# A nanobody against 5-formyltetrahydrofolate cyclo-ligase

One phenylalanine, on a strand of the target, sits in the middle of this binding site, with the nanobody's first two CDR loops gathered around it. The target is 5-formyltetrahydrofolate cyclo-ligase from Hoylesella shahii, possibly just one domain of it. Every structure and outcome here comes from structure prediction, and no binding has been measured.

The target sequence: MKQENKETTAVDVQPYIDALMHTFSPAATPEETTHFFTTAEVMAGMQQINPSLAVSAEQVAHALARAGFRLCNRPGSQGISFRWMFREKAPRGQDVRTK

The starting nanobody: QVQLQESGGGLVAAGGSLRLSCAASGNISSIFATGWYRQAPGKERELVASISIDGATYYADSVKGRFTISRDNAKNTVYLAMASLKPEDTAVYYCAALLYMYASSSDDNSEDPLYWGQGTQVTVSS

Modelled complex:
Amino acid sequence: MKQENKETTAVDVQPYIDALMHTFSPAATPEETTHFFTTAEVMAGMQQINPSLAVSAEQVAHALARAGFRLCNRPGSQGISFRWMFREKAPRGQDVRTK
Amino acid sequence: QVQLQESGGGLVAAGGSLRLSCAASGNISSIFATGWYRQAPGKERELVASISIDGATYYADSVKGRFTISRDNAKNTVYLAMASLKPEDTAVYYCAALLYMYASSSDDNSEDPLYWGQGTQVTVSS
């Protein structure tokens, strides 16, 4: 009998969230959002970092919410289409001459 | 499996209010988002309002400012509070749940499989 299928898994997804947050920050509104990602797309990104990562969509969704990411229903959608709102950070060295 | 049971429909005068309830049972931890659809006679079923696991909400333009979707996690129930009702709101209202495993990567996909309730009739008299 396995014990790893508890509500909160033994797998810690926070390092993968931290990795995503090097490139993205949570967006508060659809207008600030550069990327609308499904939970499955975020999982795929984490699995590019670690192809053996065993996580569920529920775990990833809860981790995103805890990290401050928020969902919106995609504008113009005709059905339930909640997406996580990601804001890509400005590219370093383009017109960010400060710091 | 997830089962959804709507209640709270009925006959109400224009300008009145109703609150619909959608009680979920079964594998409720698998629910990513819940929504209310409605279908009036001779019309296509349309999304009215939805709520995600993080509490994000959506409203169709025709109901913004009059309807409020909310969730009571202790009761596993999603509510649709309807105010300022109009005859145009007359329809069968359906609760629908989208599970985590079916939340696809499609940009505008409203075609993900949903679990549906049986529907509750709302009739608004003029």
């Amino acid at each position: 009998m396995k014990q790893e299928n508890k509500e909160t898994t033994a797998v810690d997804v926070q390092p993968y969230i931290d990795a995503l947050m090097h490139t993205f920050s949570p967006a508060a509104t659809p207008e600030e959002t550069t990327h609308f990602f499904t939970t499955a797309e975020v999982m795929a990104g984490m699995q590019q970092i670690n192809p053996s990562l065993a996580v569920s969509a529920e775990q990833v969704a809860h981790a995103l919410a805890r990290a401050g990411f928020r969902l919106c229903n995609r504008p113009g959608s005709q059905g339930i289409s909640f997406r996580w709102m990601f804001r890509e950070k400005a590219p370093r060295g383009q017109d960010v001459r400060t710091k | 499996q997830v089962q959804l049971q709507e209640s709270g429909g009925g006959l109400v005068a224009a300008g009145g209010s109703l609150r619909l309830s959608c009680a979920a049972s079964g594998n409720i931890s698998s629910i990513f988002a819940t929504g209310w659809y409605r279908q009036a006679p001779g019309k296509e079923r349309e999304l009215v309002a939805s709520i995600s696991i993080d509490g994000a909400t959506y409203y169709a333009d025709s109901v913004k400012g009059r309807f409020t979707i909310s969730r009571d996690n202790a009761k596993n129930t999603v509510y649709l509070a309807m105010a300022s009702l109009k005859p145009e709101d007359t329809a069968v209202y359906y609760c629908a749940a989208l599970l985590y495993m079916y939340a696809s990567s499609s940009d505008d996909n409203s075609e993900d499989p949903l679990y549906w309730g049986q529907g509750t009739q709302v009739t608004v008299s003029s």

We number each chain sequentially, without an antibody numbering scheme. That phenylalanine is the target's F82. Near it lie L71, the loop carrying R74 and I80, and a helix bearing A57, E58 and A61. Each variant changes the nanobody and is compared with the baseline, the best design up to that point.

## The rim and the helix

We begin with S29G/T57P. S29 in CDR1 grazes the target's E58, and T57 in CDR2 grazes F82. The variant ranks worse, and no reliable complex emerges. Glycine loosens a backbone and proline constrains it, so either might disturb its loop.

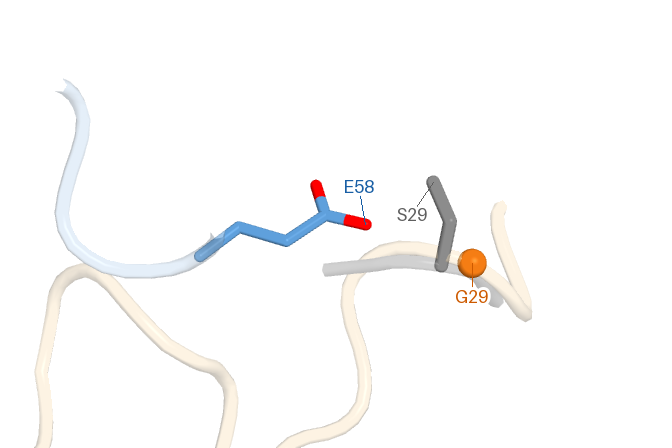
S29G near the target's E58, with the old side chain in gray, the new one in orange and target residues in blue. Each close-up shows one of several predicted models, with close polar atoms joined by dashes; the text counts only contacts that most of the models share.

Next is Y100R, in CDR3, where the tyrosine lies against the target's A57, E58 and A61. The predicted loss is large, and the binding mode becomes uncertain. Arginine might seem a good partner for E58, but the two alanines probably suit a broad ring better than a flexible, charged chain.

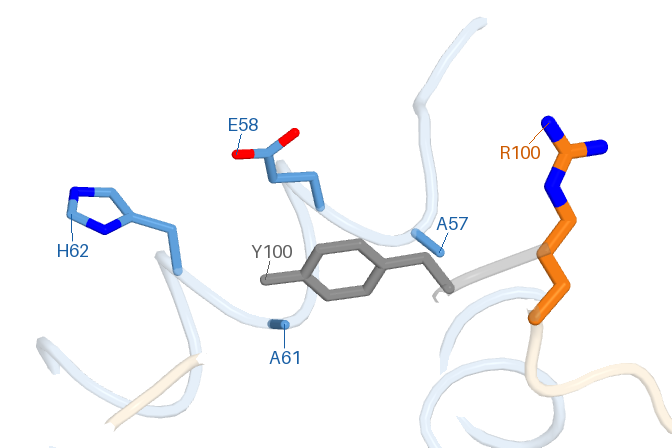
Y100R beside the target's A57, E58, A61 and H62.

S105L replaces a CDR3 serine that only brushes the target's T38. It is predicted to bind worse. The leucine finds no lasting partner, so we may simply be exposing a greasy side chain to water.

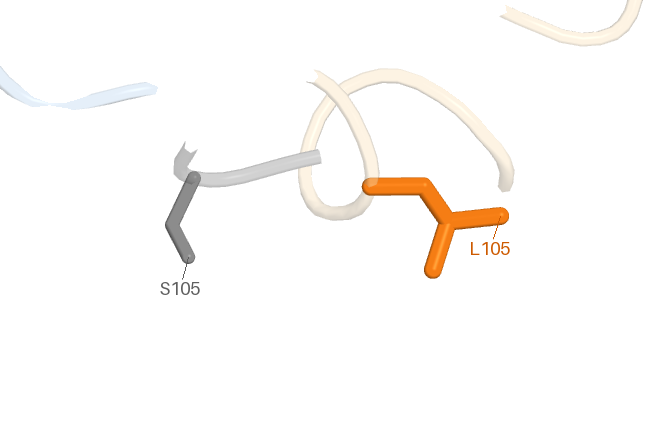
S105L, with the old binder laid onto the new pose and no target residue close enough to draw.

With D108P we change a CDR3 aspartate that has no stable hold on the target. This variant ranks worse. The proline has none either, although the nanobody's Y37 gains a hydrogen bond to the backbone of the target's I80. The contacts don't explain the loss; perhaps proline restricts the loop.

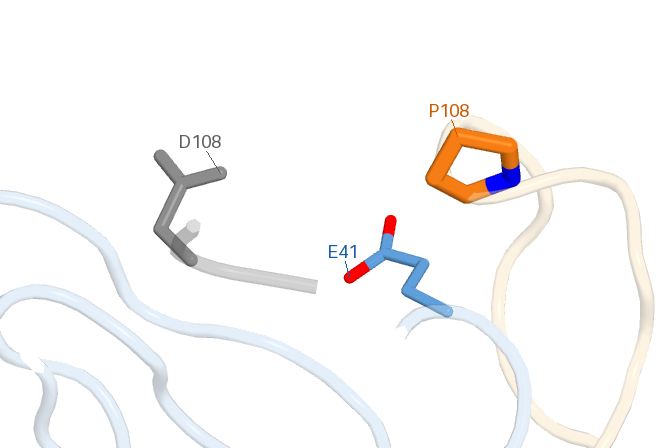
D108P near the target's E41, with the old binder laid onto the new pose.

## Around F82 and L71

I51M/A96F alters two marginal contacts, CDR2's I51 with the target's F82 and CDR3's A96 with I80. The result is a large predicted loss, with no convincing placement of the nanobody. A ring may not fit where alanine sits, though we can't separate that from the methionine's effect.

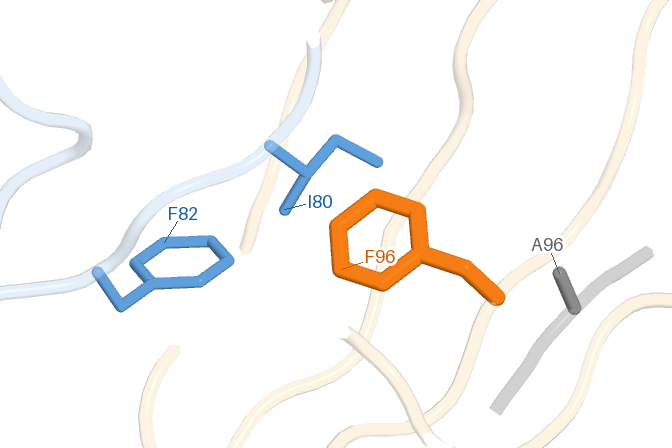
A96F beside the target's I80 and F82.

Now take F32H/L114M. F32 in CDR1 rests against the target's L71 and F82, while L114 in CDR3 makes no persistent contact. The pair ranks far worse, and the model cannot settle on a complex. Polar histidine is plausibly a poor substitute on this hydrophobic patch, but L114M may contribute.

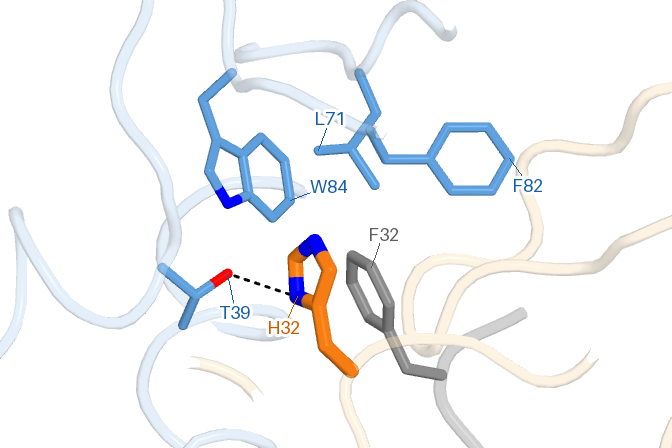
F32H among the target's T39, L71, F82 and W84.

In A33E/D54S, the CDR1 alanine touches the target's F82, and the CDR2 aspartate both leans on L71 and hydrogen-bonds to its backbone. This is predicted to bind far worse, with no dependable pose to inspect. Burying glutamate against an aromatic face could be costly, and serine offers less surface to L71.

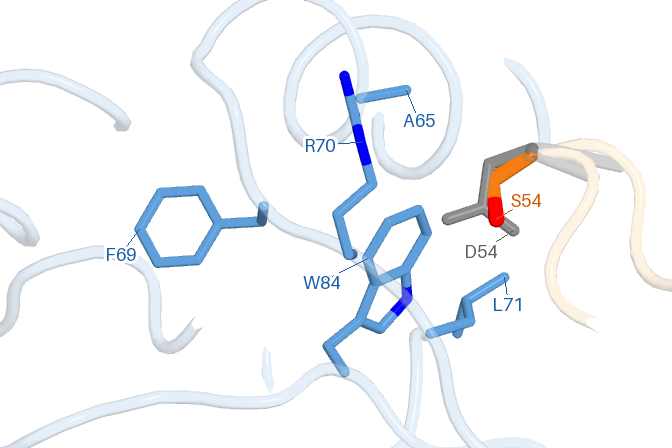
D54S near the target's A65, L71 and W84, with the variant laid onto the earlier pose.

I53T/M101D changes a CDR2 isoleucine that touches the target's A61 and a CDR3 methionine with no regular partner. The variant ranks better and becomes the baseline. Neither new residue keeps up a contact, so the contacts don't explain the gain. Both changes make the surface more polar, which might suit positions that see water.

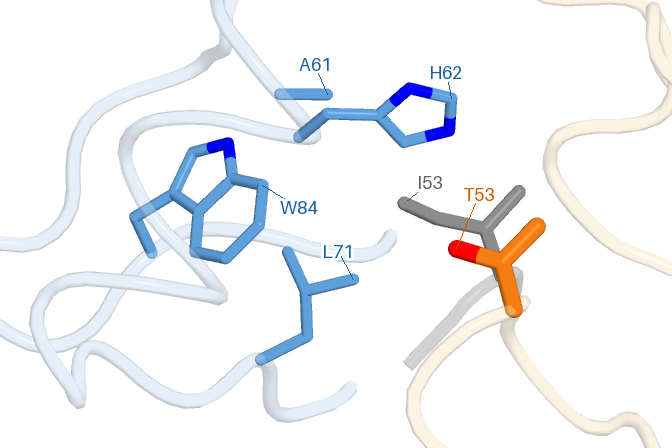
I53T near the target's A61, H62, L71 and W84.

From there we try A33L/S106E. The nanobody's A33 still sits on F82, and S106 in CDR3 now just skims the target's E41. We get a large predicted loss and no trustworthy complex. Both replacements tried at position 33 are larger than alanine, which suggests a tight space, but glutamate near E41 could also bring repulsion.

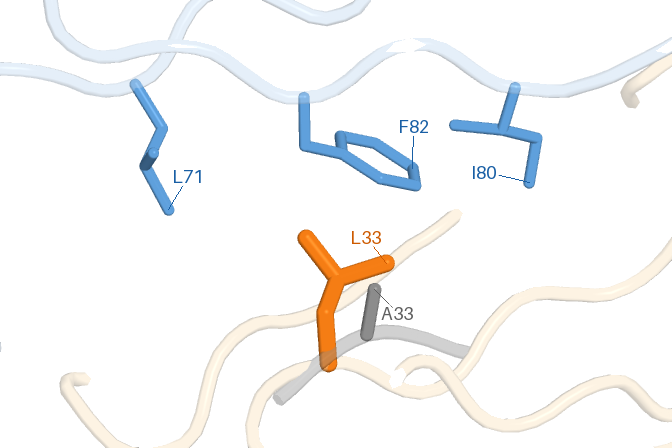
A33L beside the target's L71, I80 and F82.

## Toward I80 and along CDR3

F32G/G35W makes two changes in CDR1, where F32 covers the target's L71 and F82 and G35 lightly meets I80. It ranks far worse, leaving the pose unresolved. Glycine removes a hydrophobic ring, and tryptophan adds bulk where there may be no room; either could be enough.

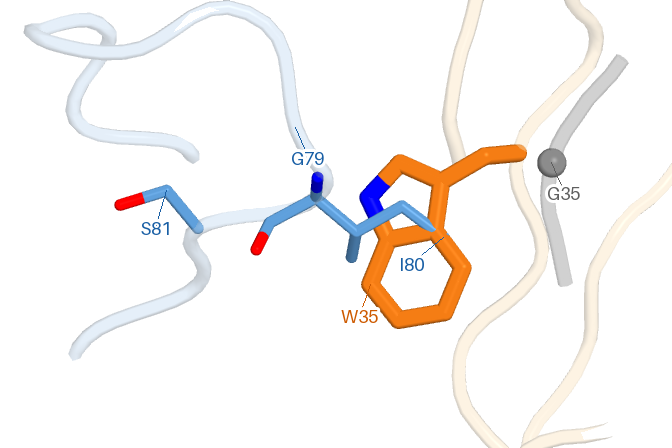
G35W by the target's G79, I80 and S81, with the variant laid onto the earlier pose.

G35V/Y100N revisits that glycine near I80, along with the tyrosine lying on the target's A57, E58 and A61. Predicted binding is far worse, and no clear docking survives. Losing the ring is already costly in Y100R, so we cannot tell how much harm the valine does.

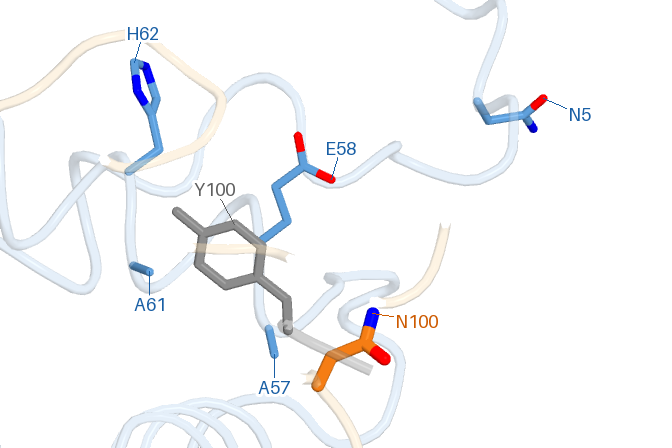
Y100N beside the target's A57, E58, A61 and H62.

Both changes in S104T/P113D fall in CDR3. S104 brushes the target's T38, and P113 has no consistent contact. Here we see a predicted gain, and the pair joins the baseline. T104 rests against the target's A40, while D113 stays uninvolved. The nanobody's D108 also gains contact with S77 and a hydrogen bond to the backbone of Q78. Threonine's extra methyl suits an alanine neighbor, and removing proline may let the loop resettle, but neither change is tested alone.

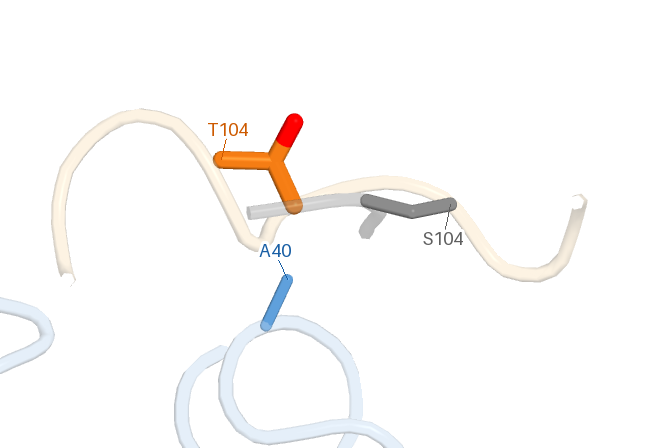
S104T next to the target's A40.

Y58I replaces the CDR2 tyrosine that lies against the target's N73. It ranks far worse. Yet isoleucine keeps N73 and adds I80, S81 and F82, and the nanobody's S50 now reaches I80. These extra contacts don't account for the result. Possibly the flat ring suits asparagine's amide better, and a branched chain shifts the fit.

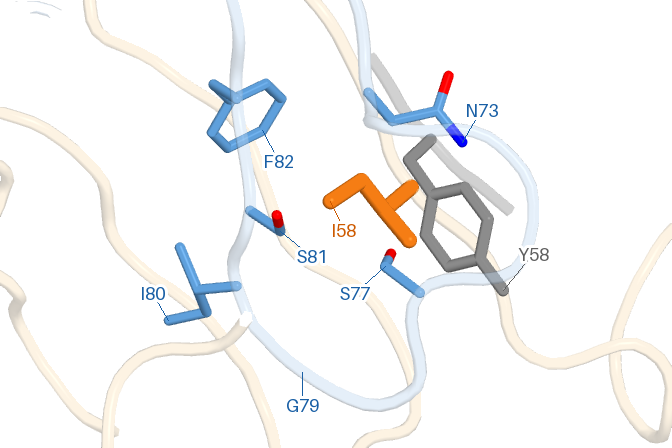
Y58I among the target's N73, I80, S81 and F82.

D101F/N109V changes two CDR3 residues with only glancing contacts, to the target's A57 and I80 respectively. The variant is predicted to bind worse. V109 nestles against I80 and forms a backbone-to-backbone hydrogen bond with it, but F101 finds no firm partner. The nanobody's D108 also loses a salt bridge that it makes with the target's R74 in the baseline. That loss, or an exposed ring, may outweigh the new contact.

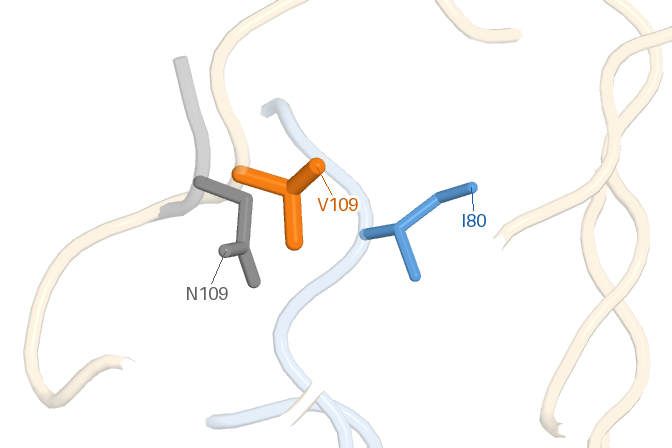
N109V beside the target's I80.

## CDR2, between helix and strand

D54F replaces the aspartate that touches the target's L71 and hydrogen-bonds to its backbone. It ranks better, and we carry it forward. The phenylalanine gives up that bond, keeps L71, and reaches A61, H62 and A65 on the helix as well as W84. Burying a ring in this largely nonpolar hollow probably repays the lost bond. Small, polar serine, in the earlier paired variant, could offer no such compensation.

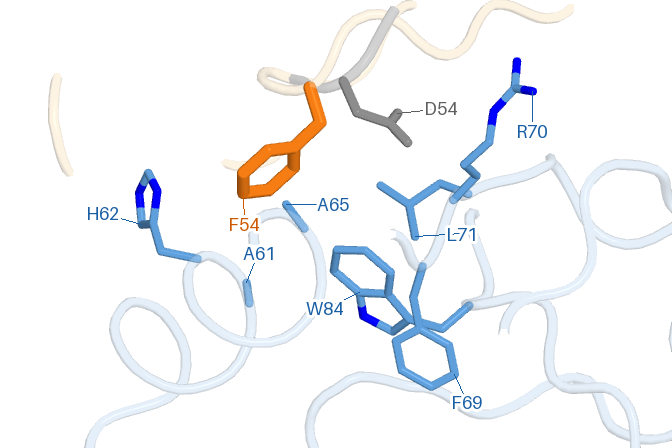
D54F among the target's A61, H62, A65, L71 and W84.

T53S/E111L changes a CDR2 and a CDR3 residue, neither regularly touching the target. The ranking is essentially unchanged, and the baseline stays. The replacements make no lasting contacts either, which fits the idea that neither is doing much at the interface.

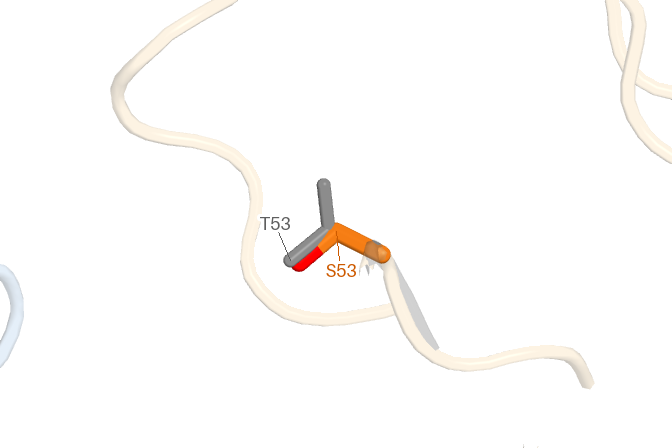
T53S, with no target residue close enough to draw.

S52W puts tryptophan in place of a CDR2 serine lying against the target's F82. A large predicted loss follows, and the nanobody can no longer be placed with confidence. The space beside F82 is probably too narrow for so large a ring.

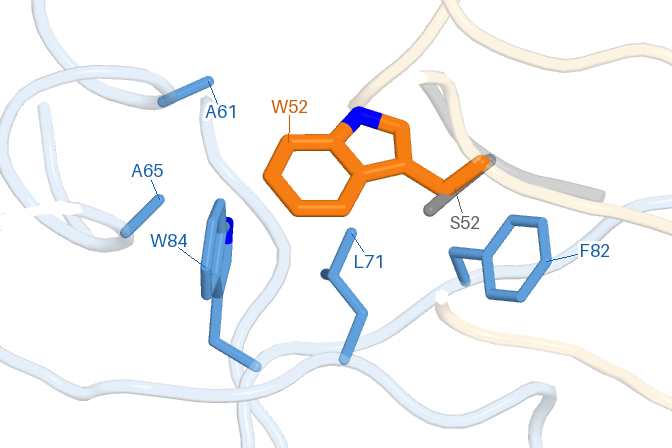
S52W near the target's A61, A65, L71, F82 and W84.

## What this target wants

The best design carries I53T/D54F/M101D/S104T/P113D. It ranks far better than the start, and its predicted interface is confident.

Its sequence: QVQLQESGGGLVAAGGSLRLSCAASGNISSIFATGWYRQAPGKERELVASISTFGATYYADSVKGRFTISRDNAKNTVYLAMASLKPEDTAVYYCAALLYDYATSSDDNSEDDLYWGQGTQVTVSS

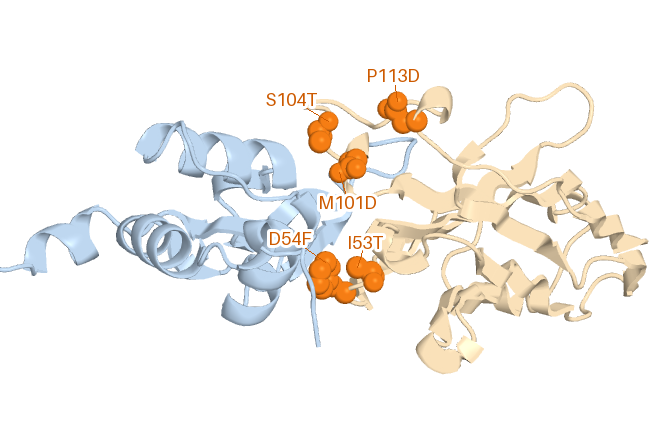
The final complex, with the target pale blue, the binder pale orange and the side chains that differ from the start as orange spheres.

The predictions favor a binder that surrounds the target's F82 with small side chains, here A33, S50, S52 and A56, and lays F32 across F82 and L71. They favor aromatic rings at three more places: F54 between the helix and W84, Y100 along A57, E58 and A61, and Y58 against N73. Each of these three is supported by a single-change variant.

Around that core, the framework residues Y37 and L47 cover the target's I80. In CDR3, threonine at 104 meets A40, and aspartate at 108 pairs with R74 and hydrogen-bonds to S77.

The predictions disfavor bulk at binder position 52, removing the rings at 58 or 100, leucine at 105 and proline at 108. Paired changes also suggest keeping 32 hydrophobic and 33, 35 and 96 small. Extra contacts alone are a poor guide: a large hydrophobic side chain appears to help where the target offers a hollow to receive it.